# Shaping a minibinder against an HTH cro/C1-type protein

An arginine sits next to a leucine on one helix of the target, an HTH cro/C1-type domain-containing protein. Arginine is a versatile interface residue, with a charged tip that donates hydrogen bonds and a long stem against which other side chains can pack.

Target sequence: MGLTDFGRTVRKARLDAKETLSTMAKSLGVSPAFLSAMETGRKKIPAEWVKNITQFFLERGIEVKDLDIYADISNKNTSLEGCSPQQQMLIAGFARSNFDAATLEKFADLLGAGVKKNNE

The starting minibinder, 66 residues long: SEEEIAEALKGMDEEELEDAFPVAYSEIYDENYFEGKLELVYEVVYNIFKPVLSEERFLELYRNAQ

A model of the two together, with the target as the first chain:
Amino acid sequence: MGLTDFGRTVRKARLDAKETLSTMAKSLGVSPAFLSAMETGRKKIPAEWVKNITQFFLERGIEVKDLDIYADISNKNTSLEGCSPQQQMLIAGFARSNFDAATLEKFADLLGAGVKKNNE
Amino acid sequence: SEEEIAEALKGMDEEELEDAFPVAYSEIYDENYFEGKLELVYEVVYNIFKPVLSEERFLELYRNAQ
Repeated sequence: MGLTDFGRTVRKARLDAKETLSTMAKSLGVSPAFLSAMETGRKKIPAEWVKNITQFFLERGIEVKDLDIYADISNKNTSLEGCSPQQQMLIAGFARSNFDAATLEKFADLLGAGVKKNNE
Repeated sequence: SEEEIAEALKGMDEEELEDAFPVAYSEIYDENYFEGKLELVYEVVYNIFKPVLSEERFLELYRNAQ
């Protein structure tokens, strides 16, 4: 219920852009309370707003990586669109499991083996 | 400003204060960040909220806003 990783990422970028909560909210056409609620996890962050916020920073020369992932974490969900029923069951099982850091790294390596993405 | 924020807090119920706290914190933080005065953030936020929050509740909300 406090500042999420989404919120910390947005605050950092906002300060780098020389904006305040109020000036950023005004530029986005929302209240400061609406923006703050997304940053603290009190309101879900629609995908539309992830795009709007990413674009806000891009227009100011700031690239904010993985904001969509941070939003999913804050929303406590992820889209299963396009996933098979088997994939959905595996995703759900994974989310309910406890893994140590070493095991999580092994899973991350497996997921990246065919794609070669930056995970950090 | 401090005065504008403090005036707006009068009459808020507990839920409204919980919603207002991170907004107030962020505005005070941002102002003090750009002035190079981050060491003052705690005191400023505390003085604004002490009339309407218990010390325990204040500390919880303050921790969560960081």

Each design edits the best binder so far, called the template. Every structure and outcome described here comes from computation rather than measurement.

## 1. Asn64 to Glu

With Asn64 to Glu, the design ranks about the same as the starting template, which is retained. The edit adds a negative charge to the binder's fourth helix, but neither version can be placed reliably on the target, so there are no contacts to compare.

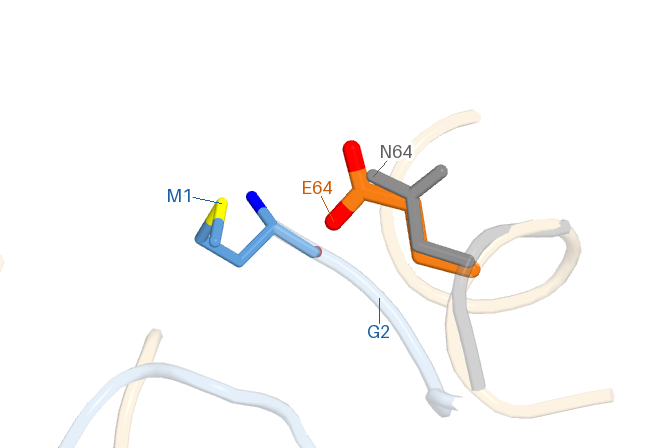
Asn64 to Glu, with the old side chain in gray, the new one in orange, and target Met1 and Gly2 in blue. These views use one predicted model apiece and draw its polar contacts as dashes; the description keeps to bonds found in a majority of the models.

## 2. Glu27 to Leu

Changing Glu27 to Leu ranks worse, and glutamate stays. A hydrophobic side chain replaces an acid on the binder's second helix. Both binding positions are uncertain, so contacts cannot explain the drop.

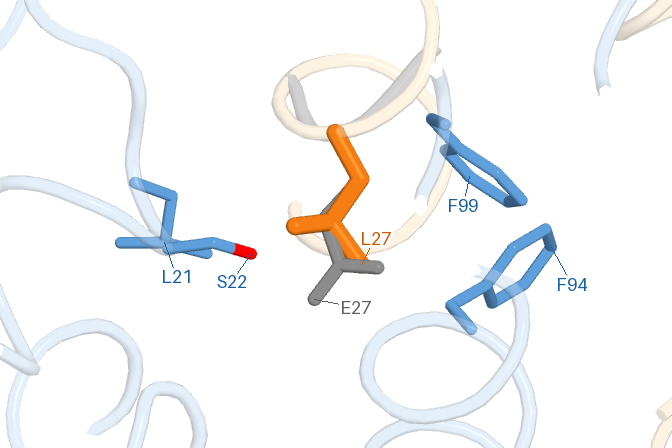
Glu27 to Leu, with the old binder laid onto the new pose, beside target Leu21, Ser22, Phe94 and Phe99.

## 3. Asp30 to Leu

Asp30 to Leu also ranks worse and is set aside. It removes another acid from the second helix, and again neither version docks clearly enough to show why that matters.

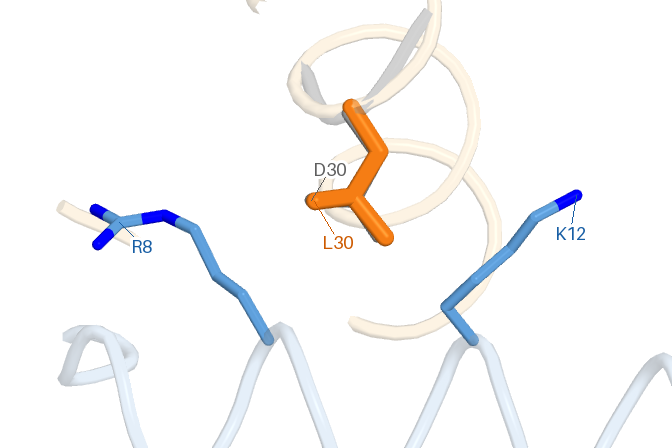
Asp30 to Leu, with the old binder laid onto the new pose, beside target Arg8 and Lys12.

## 4. Phe34 to Leu

The design carrying Phe34 to Leu ranks far better and becomes the template. The binder now takes up a definite position, with Leu34 of its second helix resting against target Leu15 and Lys18. Leucine suits both another leucine and the hydrocarbon stem of lysine, and it may fit where the larger, rigid phenyl ring cannot.

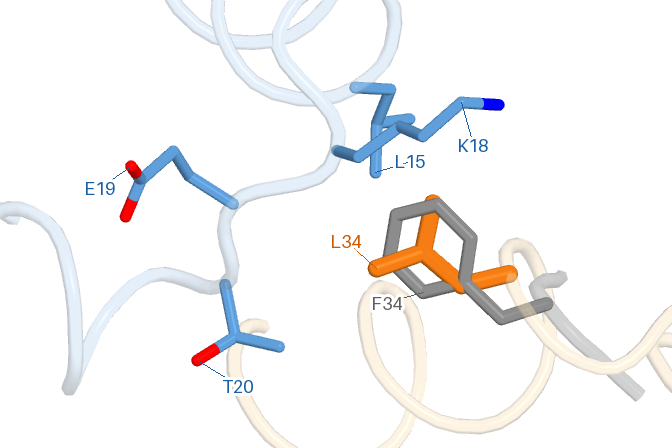
Phe34 to Leu among target Leu15, Lys18, Glu19 and Thr20.

## 5. Tyr33 to Leu

Tyr33 to Leu ranks far worse, so the template keeps its tyrosine. Binder Tyr33 lies against target Leu15, whereas the leucine version has no dependable placement. The broad aromatic ring probably covers Leu15 in a way that a shorter, branched side chain cannot match.

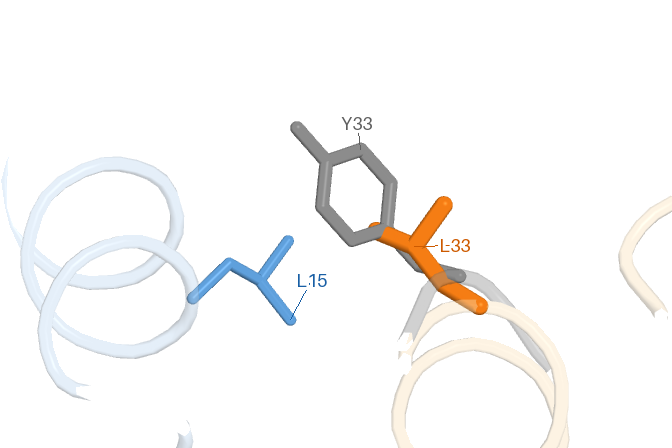
Tyr33 to Leu beside target Leu15.

## 6. Asp30 to Leu

Made on the Leu34 template, Asp30 to Leu ranks far worse and is discarded. Binder Asp30 forms a salt bridge with target Arg14, accepts a hydrogen bond from the backbone of Leu21, and fits against Leu15 and Thr20. Leucine has a similar shape but can make neither polar interaction, a likely reason why the docking becomes uncertain.

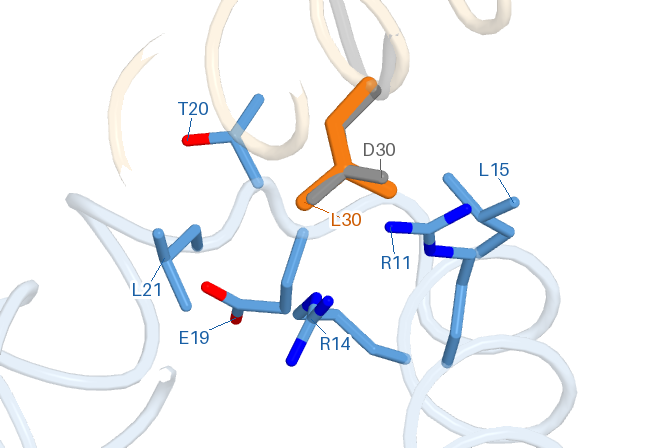
Asp30 to Leu, overlaid on the earlier pose, near target Arg14, Leu15, Thr20 and Leu21.

## 7. Glu31 to Ser

After the edit Glu31 to Ser, the design ranks better, and Ser31 joins Leu34 in the template. Both side chains merely graze target Thr20, so the contacts do not explain the gain. Removing a charge from an already acidic binder helix is one possible benefit.

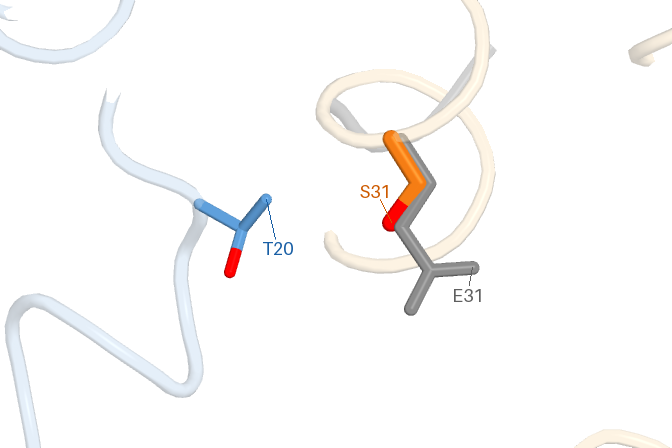
Glu31 to Ser beside target Thr20.

## 8. Tyr33 to Gln

Tyr33 to Gln ranks far worse and is not kept. Like tyrosine, glutamine reaches target Leu15. Elsewhere, binder Ser26 gains a hydrogen bond to target Arg11, while binder Leu34 loses a contact that this template makes with target Glu19. Together with design 5, the result suggests that touching Leu15 is not enough, and that tyrosine's size or aromatic surface matters.

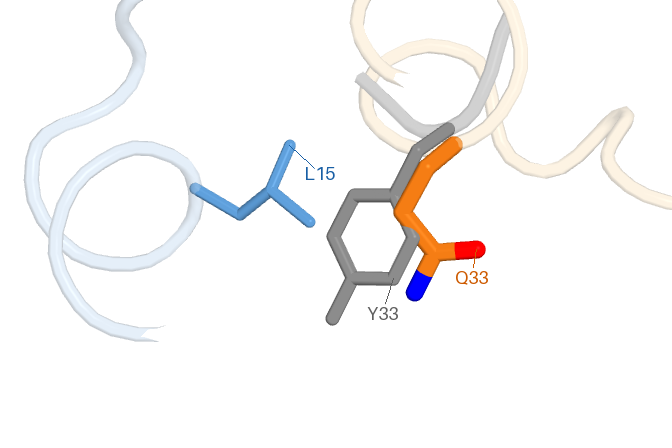
Tyr33 to Gln beside target Leu15.

## 9. Asp30 to Tyr and Asn64 to Ile

Combining Asp30 to Tyr with Asn64 to Ile ranks far worse, and neither edit is retained. In the template, Asp30 pairs with target Arg14, and Asn64 makes a backbone-to-backbone hydrogen bond with target Gly2. The edited binder finds no clear position. A bulky, uncharged ring plausibly disrupts the aspartate's polar site, although the isoleucine may contribute too.

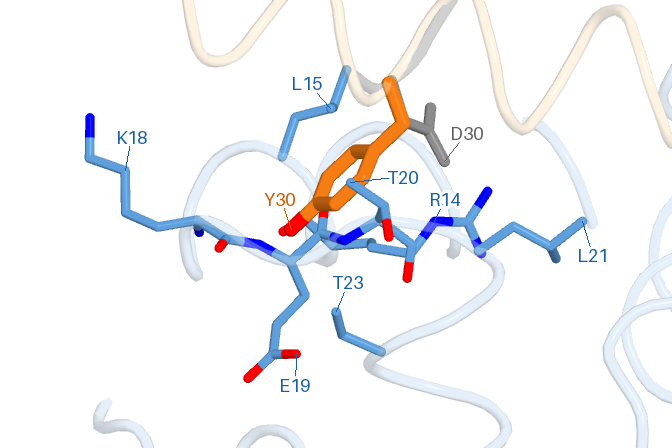
Asp30 to Tyr, overlaid on the earlier pose, near target Arg14, Leu15, Thr20 and Leu21.

## 10. Lys37 to Asn

With Lys37 to Asn, the design ranks far worse, and the template stands. Lys37, on the binder's third helix, makes no lasting contact with the target, yet replacing it leaves the complex poorly defined. The interface offers no explanation, though lysine may help stabilize the binder's own fold.

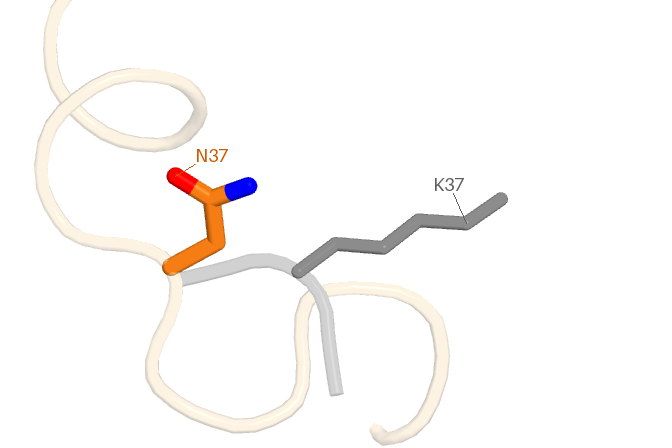
Lys37 to Asn, overlaid on the earlier pose, with no target residue near enough to draw.

## 11. Asn64 to Glu

On the current template, Asn64 to Glu ranks about the same, so asparagine remains. Either residue hydrogen-bonds through its backbone to the backbone of target Gly2. That bond needs no side-chain atoms, which probably explains the tolerance.

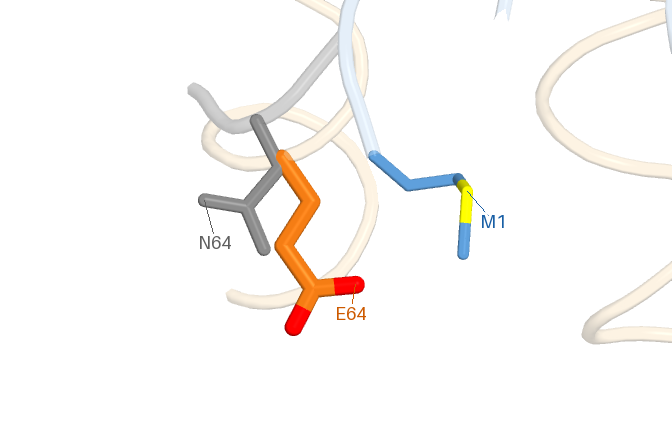
Asn64 to Glu beside target Met1.

## 12. Ser26 to Asp

Ser26 to Asp ranks worse and is dropped. The small serine only brushes target Arg14, Leu21 and Glu39. Aspartate gains a salt bridge with target Arg11 but brings its negative charge close to that of Glu39. The repulsion appears to outweigh the new attraction, so a charge has to be judged against all its neighbors.

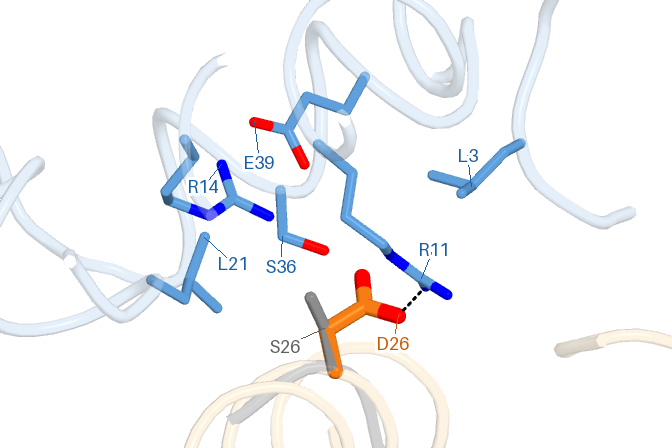
Ser26 to Asp among target Arg11, Arg14, Leu21 and Glu39.

## 13. Val23 to Asp and Asp30 to Ser

Together, Val23 to Asp and Asp30 to Ser rank far worse, leaving the template unchanged. Binder Val23 nestles against target Pro32 and Ala33, a nonpolar patch ill suited to a charge, and serine cannot reproduce Asp30's salt bridge with target Arg14. Either edit, or both, could be why the binder no longer docks reliably.

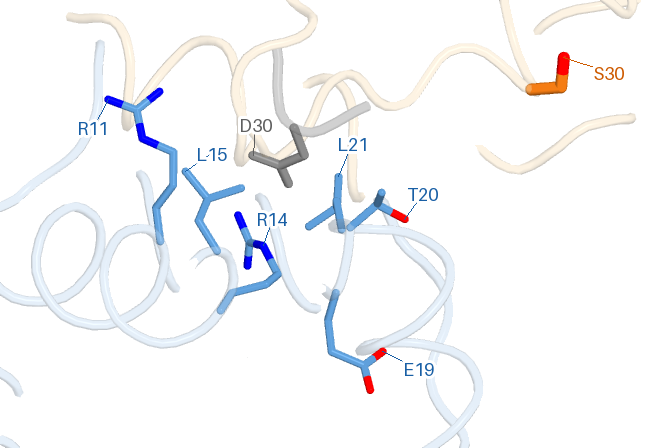
Asp30 to Ser, overlaid on the earlier pose, near target Arg14, Leu15, Thr20 and Leu21.

## 14. Glu27 to Tyr

Changing Glu27 to Tyr ranks far worse, so glutamate is kept. Binder Glu27 hydrogen-bonds to target Thr20 and Ser22, including the backbone of Ser22, while the tyrosine version has no settled position. A carboxylate can accept several hydrogen bonds at once, an arrangement that one hydroxyl on a bulky ring is unlikely to reproduce.

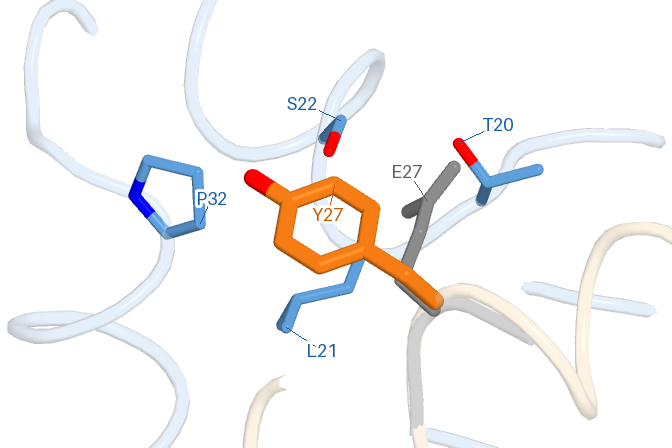
Glu27 to Tyr, overlaid on the earlier pose, near target Thr20, Leu21, Ser22 and Pro32.

## 15. Pro22 to Asn and Asn32 to Ala

The design with Pro22 to Asn and Asn32 to Ala ranks better, and both edits enter the template. Pro22 only skims target Ser36 and Arg42, whereas Asn22 packs against target Thr40. Binder position 32 makes no consistent target contact in either form.

Elsewhere, binder Glu15 gains packing and a salt bridge with target Arg42, and binder Glu18 gains a hydrogen bond to the backbone of target Met1. Binder Val23, Leu34 and Asn64 lose their respective contacts with target Pro32, Leu15 and Gly2. Removing proline and adding alanine could each favor a more regular second helix, so neither edit can be credited alone.

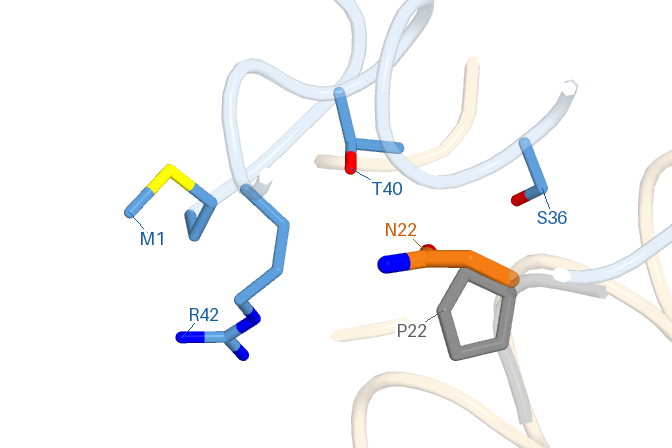
Pro22 to Asn among target Met1, Ser36, Thr40 and Arg42.

## 16. Glu15 to Ile and Asp30 to Gly

Pairing Glu15 to Ile with Asp30 to Gly ranks worse, and both are discarded. Binder Ile15 scarcely reaches target Arg42, and the salt bridge there is gone. Gly30 gives up the bonds to target Arg14 and Leu21, keeping only faint contact with Leu15 and Thr20. Binder Tyr25 replaces Tyr29 against target Arg11, and binder Leu34 parts from target Glu19.

The lost salt bridges probably contribute, though their costs cannot be separated. The binder still docks, which suggests that the fit of a replacement at position 30 matters alongside its charge.

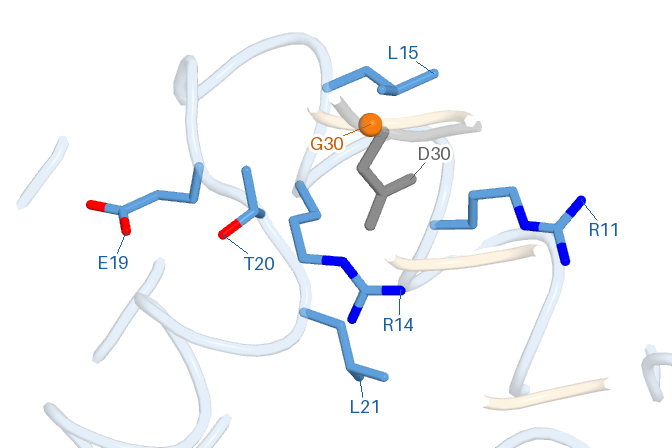
Asp30 to Gly among target Arg14, Leu15, Thr20 and Leu21.

## 17. Glu18 to Asp and Ala65 to Leu

With Glu18 to Asp and Ala65 to Leu, the design ranks far worse, and the template holds. Binder Glu18 rests on target Met1, bonds to its backbone and forms a salt bridge with target Arg42. Aspartate, one carbon shorter, maintains none of these contacts. Leu65 preserves alanine's backbone hydrogen bond to target Arg11.

The whole binder also shifts: its Ile48 meets target Phe107, its Glu15 loses packing against target Arg42, and its Ser26 loses a hydrogen bond to target Arg14. Shorter reach at position 18 is a plausible cause, but added bulk at position 65 cannot be excluded.

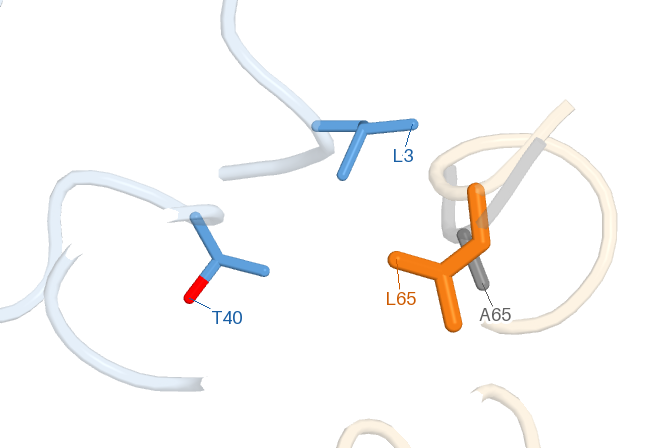
Ala65 to Leu, with the old binder laid onto the new pose, beside target Leu3 and Thr40.

## What the target asks of a binder

Design 15 is the best overall and ranks far better than the start, with a confidently predicted interface. It carries Pro22 to Asn, Glu31 to Ser, Asn32 to Ala and Phe34 to Leu.

Its sequence: SEEEIAEALKGMDEEELEDAFNVAYSEIYDSAYLEGKLELVYEVVYNIFKPVLSEERFLELYRNAQ

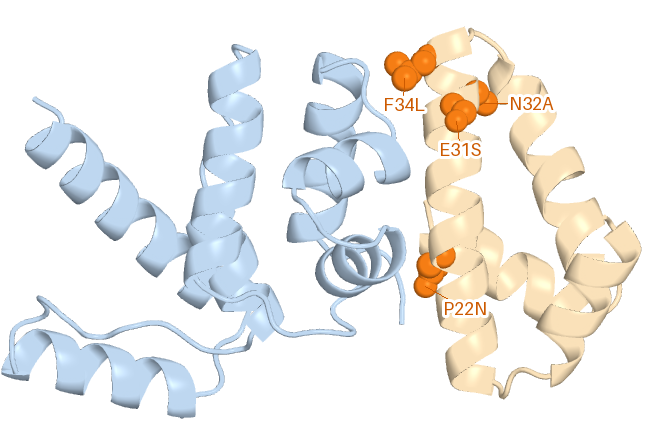
The final complex, with the target in pale blue, the binder in pale orange, and side chains that differ from the start as orange spheres.

The predictions favor an interface carried by the binder's second helix. At its center, Asp30 links target Arg14 and the Leu21 backbone, while binder Glu27 bonds to target Thr20 and Ser22. Toward the start of the helix, the acids Glu15, Glu18 and Asp19 gather around target Arg42.

Packing surrounds this polar center. The favored binder has tyrosine at position 33 against target Leu15, and leucine at 34 against target Lys18 and Glu19. Its Val23 meets target Ala33, and its Tyr29 covers target Arg11 and Leu15, although neither is tested alone. Binder positions 64 and 65 contribute through their backbones. The predictions also prefer Ser31, Lys37 and the combination of Asn22 with Ala32 in the binder, for less certain reasons.

For better predicted binding, avoid phenylalanine at binder position 34, leucine or glutamine at 33, uncharged replacements at 27 and 30, and an acid at 26, where a small neutral side chain appears to sit more comfortably beside target Glu39.